# Stepwise mutation of a nanobody against a bacterial cyclase

Target, a bacterial cyclase (possibly a single domain): MPFVVRIEHSVPSFEKWKQAFDGDPADRKGSGVRRYQILRPQDDPNYVMIDLEFDTAGDAERFLRALERIWSGAGKAFMHNARARVAARVEAKEL

Starting nanobody: QVQLQESGGGLVQAGGSLRLSCAKSGRGYRIRIMGWFRQAPGKEREFVAAIGWKNGYANYADSVKGRFTILRDKGMNTAYLQMNSLEPEDTAVYYCAAIMRSTETGEHEEFWGQGTQVTVSS

Structure prediction before any mutation:
């Protein structure tokens, strides 16, 4: 069953945030991320929502710990006020 | 086993320049982010600058923007902090810090150097 790490936080500058994100400090592929998407709310362009997909809960949880270490440590300058959680995919269908 | 070693500190007159280095030694970890923090006597440790290892994107504290530049040399596993137009307020112990990923377990860990003194006289 696929698992998703869902991240959301404000971004004072999307361009600066995107450059830090593209630096990939958590090593997304090496951590087991299969696919990800970045969304911006239509009513709040200074906010991002990111979904990252994993095959296992263990990989998702390890990735979340890596993000927390990055956010609280030397990488603090790159990210602000992030919230993240692991979710299990209950259903996905095309209509 | 894995260590961060700072060098390049010292005494300099106001308006002068110094270049700090931080070299990672040891095996089993790959650098993801490297940066500097500083602590003046009686003050909290504060962020100075950090650089993303893969793409080289740098960020700076407002107090040092325009005066300090962080650079990295991936081949030498070394980051540099070029400090120009130094002011007495820049006097502090400068600590190198890094986020690294274990090649064995994939876990991310935080590492700190021992610090190097920078003293700016008027």
């Amino acid at each position: 069953m696929p698992f998703v790490v869902r991240i959301e936080h404000s971004v004072p500058s999307f361009e600066k945030w995107k450059q830090a994100f593209d630096g990939d400090p958590a090593d997304r592929k090496g951590s087991g991320v299969r696919r990800y998407q970045i969304l911006r709310p239509q009513d709040d362009p200074n906010y991002v929502m990111i979904d990252l997909e994993f095959d296992t809960a263990g990989d998702a949880e390890r990735f979340l710990r890596a993000l927390e270490r990055i956010w609280s440590g030397a990488g603090k300058a790159f990210m602000h006020n992030a919230r993240a959680r692991v979710a299990a995919r209950v259903e996905a269908k095309e209509l | 086993q894995v260590q961060l070693q700072e060098s390049g500190g010292g005494l300099v007159q106001a308006g002068g320049s110094l270049r700090l280095s931080c070299a990672k030694s040891g095996r089993g970890y790959r650098i993801r982010i490297m940066g500097w923090f500083r602590q003046a006597p009686g003050k909290e440790r504060e962020f100075v600058a950090a650089i993303g290892w893969k793409n080289g994107y740098a960020n700076y504290a407002d107090s040092v923007k325009g005066r300090f530049t962080i650079l990295r040399d991936k081949g030498m596993n070394t980051a540099y902090l070029q400090m120009n137009s130094l002011e007495p307020e820049d006097t502090a112990v400068y600590y190198c810090a890094a986020i690294m990923r274990s090649t064995e377990t994939g876990e991310h860990e935080e590492f700190w150097g021992q610090g190097t003194q920078v003293t700016v006289s008027s």

The target site combined helical residues, including A20, A66, I70, A74 and F78, with an acidic loop spanning D24 to D27. The binder's CDR1 lay against this loop, CDR2 faced A20 and F78, and CDR3 reached from the loop to the helix bearing A66. Numbering is sequential along each chain rather than by an antibody scheme.

All structures and binding effects came from computation, not experiment. Each step mutated the parent sequence, meaning the best binder up to that point.

## Step 1: A97M, R101T and E107K

In CDR3, A97 grazed target A74, R101 formed a salt bridge with target D27, and E107 formed another with target R65. Put simply, the mutations were predicted to make the binder stick far less tightly. The variant could not be placed reliably on the target. Loss of charge pairing was a plausible cause, although no mutation was isolated.

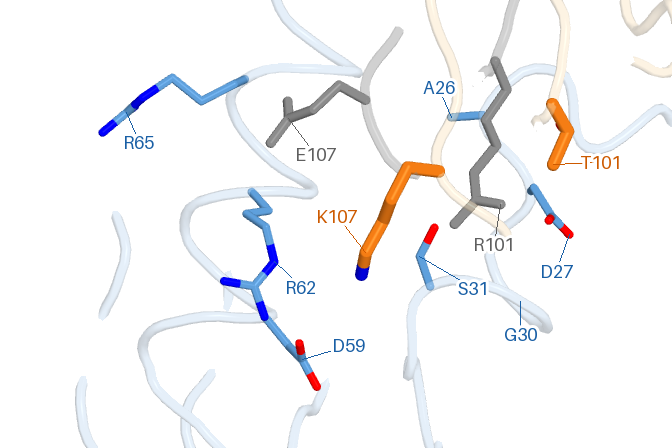
R101T and E107K near target D27, G30 and R65, with old side chains in gray, new ones in orange and target residues in blue. Dashes in these pictures mark polar contacts in a single prediction; the text counts only contacts that most of the models share.

## Step 2: I99L, H108F and E110F

In CDR3, I99 and E110 lightly touched the target around R69 and A74. Binder H108 rested against target A26 and A66 and hydrogen-bonded to the P25 backbone. The computed expectation was that these mutations weakened binding. No dependable pose emerged, so contacts could not show which was responsible.

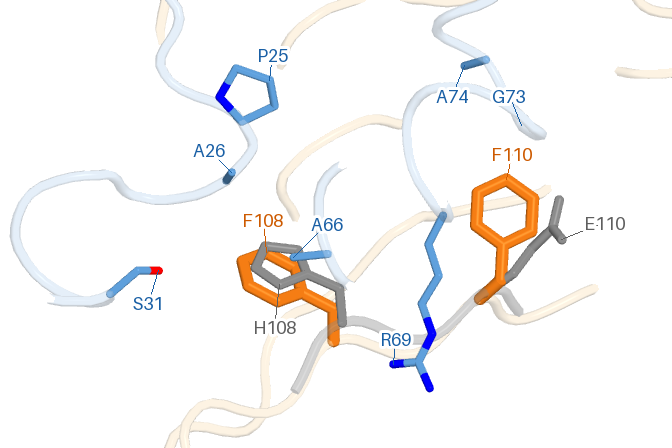
H108F and E110F near target P25, A26, A66, R69 and A74.

## Step 3: Y57R

Y57 in CDR2 lay against target K16, Q19, A20 and F78. In the Y57R variant, predicted recognition of the target was far poorer than in the parent sequence. The pose was uncertain, but arginine probably sacrificed aromatic packing while bringing a positive charge near target K16.

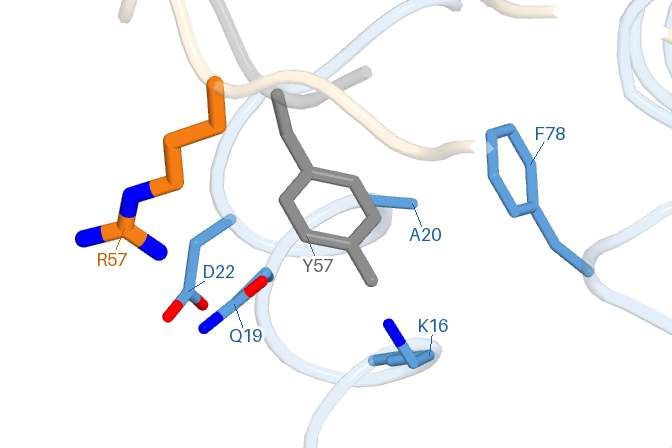
Y57R near target K16, Q19, A20 and F78.

## Step 4: N59V, I99Y and R101Y

N59 in CDR2 hydrogen-bonded to the backbone of target A77. In CDR3, I99 skirted target I70 and A74, and R101 paired with target D27. For this mutant, modelled binding was greatly diminished. Its contacts were unresolved; lost polar interactions or crowding by the tyrosines may have contributed.

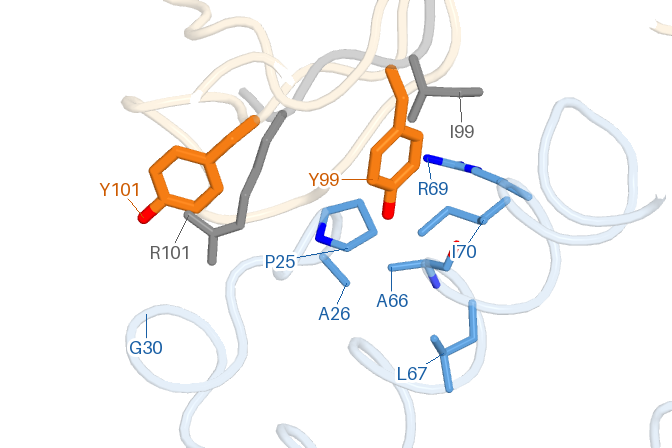
I99Y and R101Y near target P25, A26, G30 and I70.

## Step 5: R32S, N55D and N59T

All three original residues hydrogen-bonded to the target backbone: R32 in CDR1 at D24 and P25, and N55 and N59 in CDR2 at Q19 and A77, respectively. What the mutations produced in the prediction was much weaker binding. No trustworthy pose resulted. Shorter side chains may have missed their partners, and aspartate may have suited the acidic surroundings poorly.

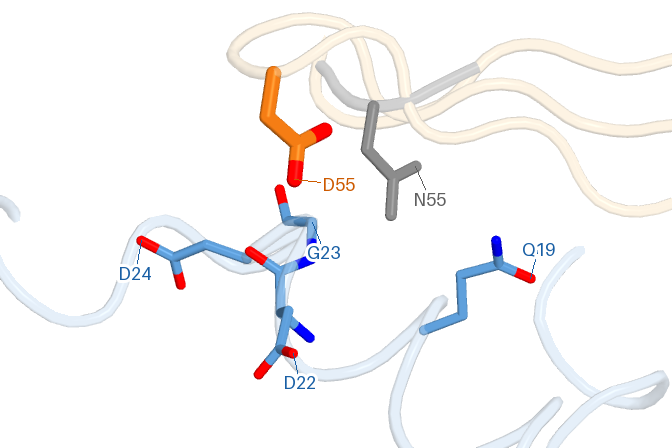
N55D near target Q19, D22, G23 and D24.

## Step 6: Y57F, A97L and R101Y

Binder Y57 contacted the target patch around A20 and F78, while binder A97 brushed target A74 and R101 engaged target D27. Our model suggested that these mutations hindered recognition of the target. The geometry remained uncertain. Phenylalanine kept the ring at position 57, but its missing hydroxyl could not be assessed apart from the added bulk at 97 and the lost charge at 101.

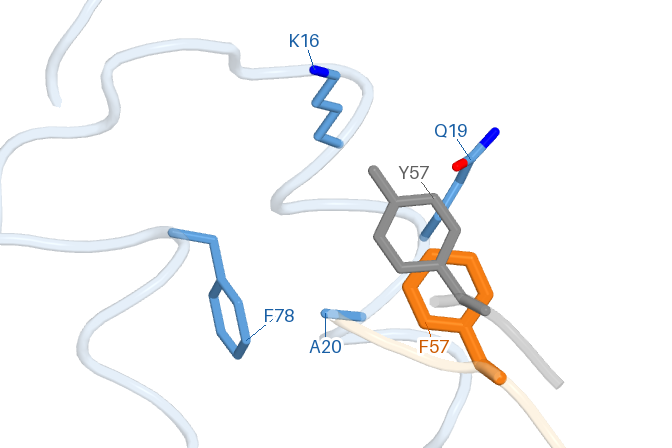
Y57F near target K16, Q19, A20 and F78.

## Step 7: I33H, I99H and R101A

I33 in CDR1 nestled against target P25, A74 and F78. Binder I99 bordered that patch, and R101 paired with target D27. Put simply, the mutated binder was expected to stick much less tightly. It had no well-defined placement. Polar histidines may have matched the nonpolar surface badly, and alanine could not form a salt bridge.

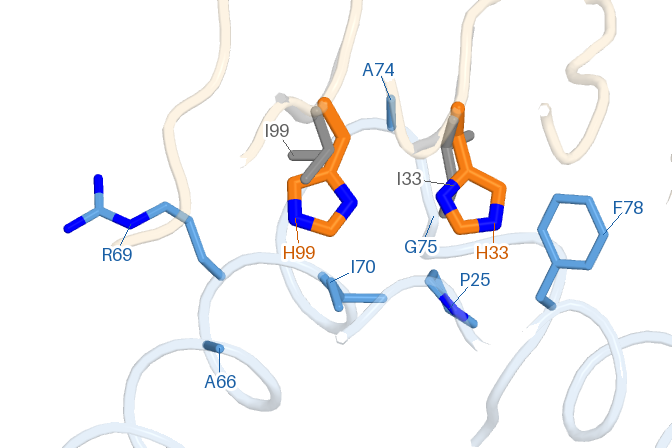
I33H and I99H, with the variant laid onto the parent's pose, near target P25, I70, A74 and F78.

## Step 8: E107T

E107 in CDR3 formed a salt bridge with target R65. The computed estimate was that E107T alone greatly weakened binding. The negative charge may have helped to seat this version of CDR3, although no reliable pose was available to check that inference.

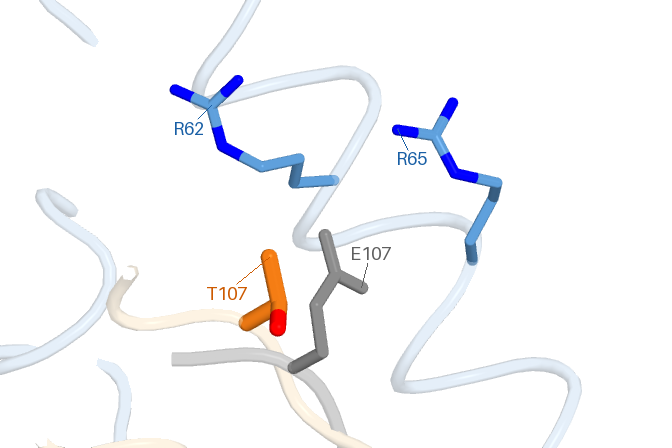
E107T near target R62 and R65.

## Step 9: R32N

R32 in CDR1 hydrogen-bonded to the backbone of target D24 and P25 and lay along P25 and D27. In the N32 variant, predicted recognition was much poorer than in the parent sequence, which was still the starting nanobody. New contacts could not be assigned. Asparagine probably lacked the reach and positive charge that suited arginine to this acidic loop.

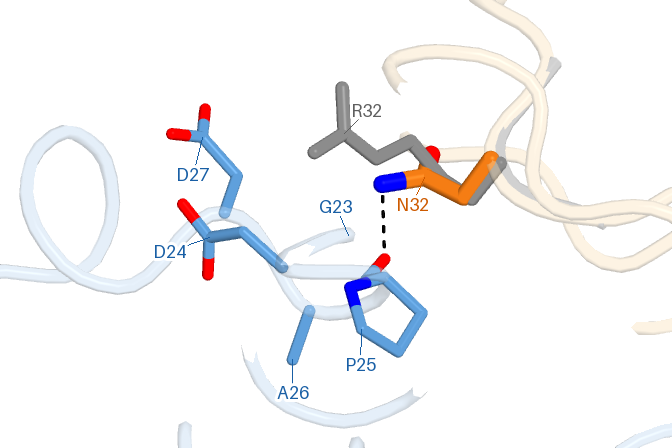
R32N near target D24, P25 and D27.

## Step 10: K54N, Y57W and H108F

In CDR2, K54 formed a salt bridge with target D24, and Y57 covered target K16, Q19, A20 and F78. H108 in CDR3 contacted target P25, A26, A66 and R69. For this mutant, predicted binding was enhanced, and it became the parent sequence.

Binder N54 hydrogen-bonded to the target G23 backbone, and W57 retained the tyrosine's contacts except for K16. F108 gave up the hydrogen bond to target P25 but reached I70. Elsewhere, the bonds from binder N59 to target A77 and from binder E107 to target R65 disappeared, so that salt bridge was dispensable here. Better nonpolar packing may have outweighed these losses, but no single mutation could be credited, and H108F had also been part of the unfavorable step 2.

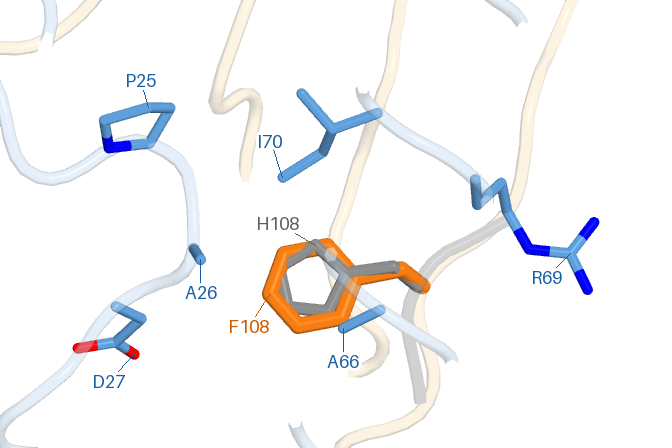
H108F near target P25, A26, A66, R69 and I70.

## Step 11: F108L

F108 in CDR3 sat against target A26, A66 and I70, with a hydrogen bond from its backbone to target R69. What F108L produced was far weaker predicted binding. Leucine kept the other contacts but no longer reached I70, and binder N59 lost touch with target F78. The larger, flat ring probably filled this nonpolar patch better.

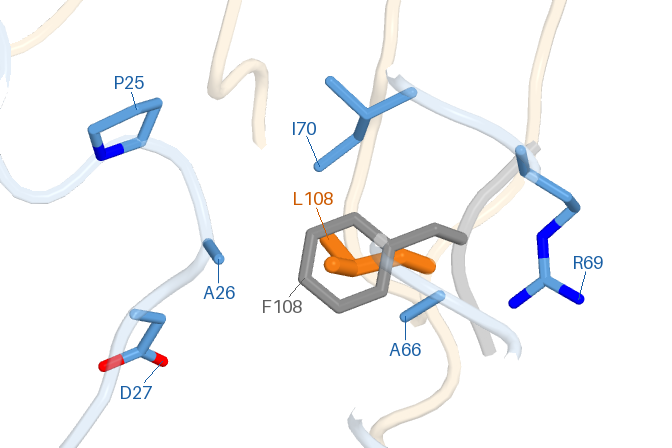
F108L near target A26, A66, R69 and I70.

## Step 12: G52L

G52 in CDR2 made no consistent contact with the target. Our model suggested that G52L enhanced recognition, and the mutation was carried forward. Leucine met target A20, G23 and F78, probably filling space that glycine had left empty. Binder W57 also reached target K16, and binder N59 regained its hydrogen bond to the target A77 backbone.

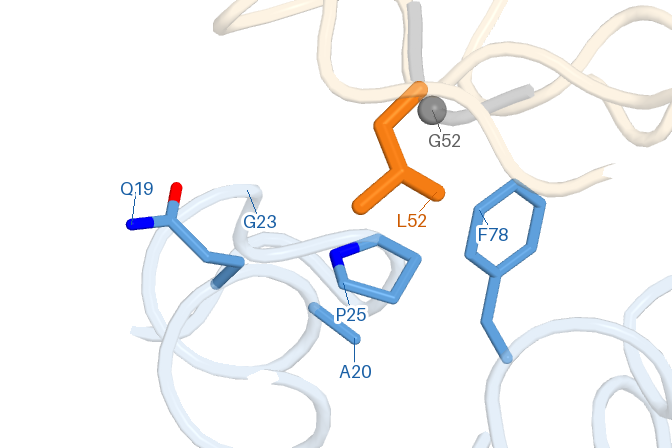
G52L near target A20, G23 and F78.

## Step 13: R32P, N54S and I99V

Binder R32 hydrogen-bonded to the backbone of target D24 and P25. By now, N54 only skimmed target D22 to D24, while I99 rested against target I70 and A74. Put simply, the mutations were predicted to loosen the binder's hold, and they were dropped.

The pose shifted. Binder P32 touched target P25 without the hydrogen bonds, S54 bonded to the target G23 backbone, and V99 kept target I70 but lost A74. Binder I33 also parted from target P25 and F78. A cost from removing R32 would agree with step 9, although the effects were not separated.

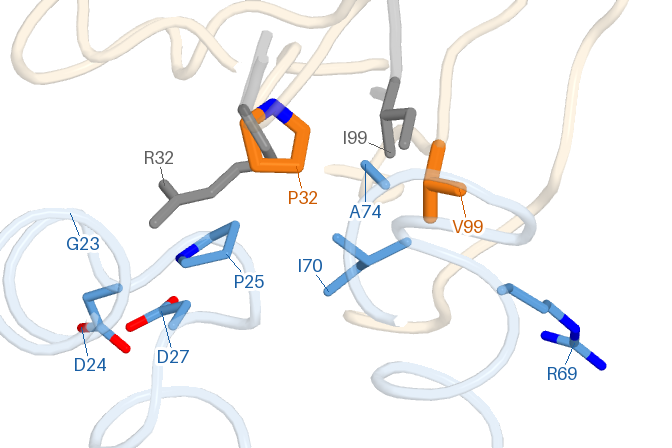
R32P and I99V near target D24, P25, D27, I70 and A74.

## Step 14: W57Y

W57 in CDR2 lay against target K16, Q19, A20 and F78. The computed expectation was that restoring tyrosine strengthened binding, and this variant became the parent sequence.

Tyrosine touched the same residues. Binder K65 was no longer close to the like-charged target K16, but binder I33 and L52 lost contact with target F78 and G23, respectively. The contacts did not clearly explain the gain; the smaller ring may have fitted better alongside L52.

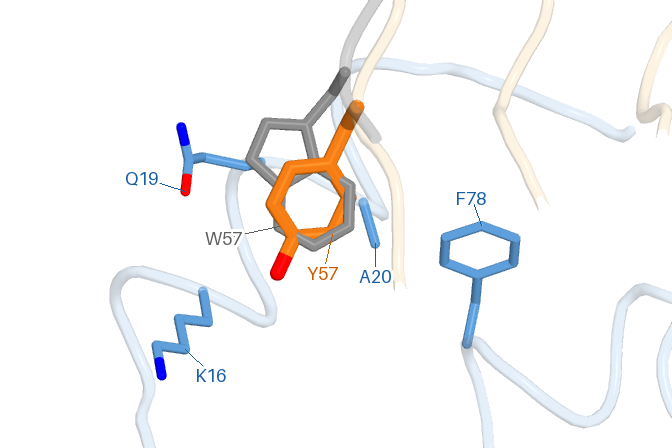
W57Y near target K16, Q19, A20 and F78.

## Step 15: E109Q

E109 in CDR3 made only glancing contact with target R69. In the E109Q variant, predicted recognition was about equal to that of the parent sequence, which was retained. Glutamine was just as peripheral, suggesting that the negative charge contributed little.

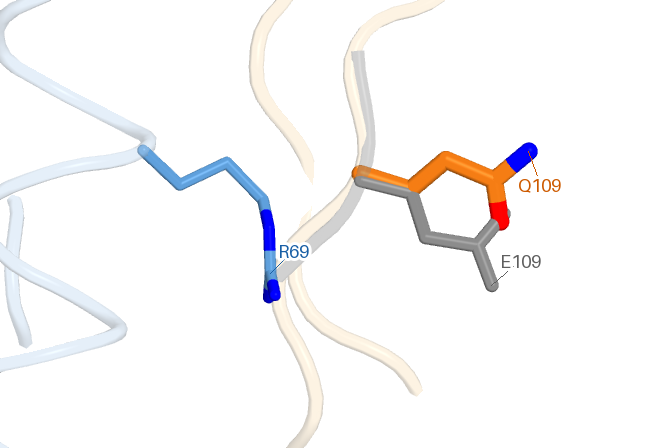
E109Q near target R69.

## Step 16: A50M, L52Q and E109K

In CDR2, A50 touched target F78, and L52 lay against target A20, P25 and F78. E109 in CDR3 grazed target R69. For this mutant, modelled binding was sharply diminished.

Binder M50 extended to target A74 and G75, while Q52 hydrogen-bonded to the target A20 backbone but lost P25 and F78. K109 remained marginal. Binder R101 and E110 lost their hydrogen bonds to the backbone of target G30 and A74, respectively. Bulk at 50, polarity at 52 or a positive charge near target R69 could each have contributed.

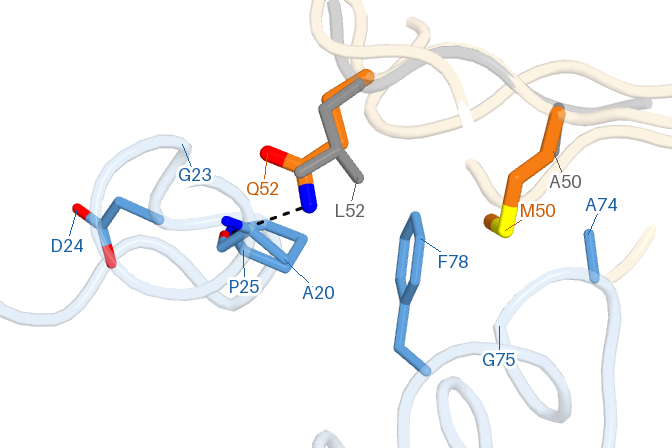
L52Q and A50M near target A20, P25, A74, G75 and F78.

## Final design and site preferences

The best design came from step 14. It differed from the start by G52L, K54N and H108F and was predicted to bind far better, with a confidently modelled interface.

Final nanobody: QVQLQESGGGLVQAGGSLRLSCAKSGRGYRIRIMGWFRQAPGKEREFVAAILWNNGYANYADSVKGRFTILRDKGMNTAYLQMNSLEPEDTAVYYCAAIMRSTETGEFEEFWGQGTQVTVSS

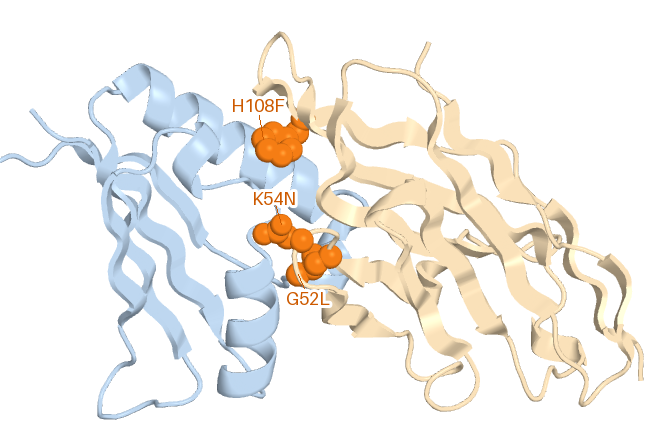
The whole final complex, with the target in pale blue, the binder in pale orange and the side chains that differ from the start as orange spheres.

The predictions favored long, positive side chains at the target's acidic loop: binder R32 for hydrogen bonds to the D24 and P25 backbone, and R101 for a salt bridge with D27. The case for R101 was less direct, because it was only mutated in combination. Binder N55, N59 and E110 supplied further hydrogen bonds to the target backbone.

On the helices, the predictions favored well-fitted nonpolar and aromatic side chains. These were leucine at binder position 52 and tyrosine at 57 against target A20 and F78, and phenylalanine at 108 against target A26, A66 and I70. Binder I33, A50 and I99, with framework F37 and F47, completed the packing.

The modelled results argued against shortening binder R32, putting arginine at 57 or replacing the ring at 108 with leucine. They also supported keeping E107, although its salt bridge did not persist. Polar residues at 33, 52 and 99 and extra bulk at 50 and 97 appeared only in unfavorable combinations, so they warranted caution, whereas neutralizing the peripheral E109 was tolerated.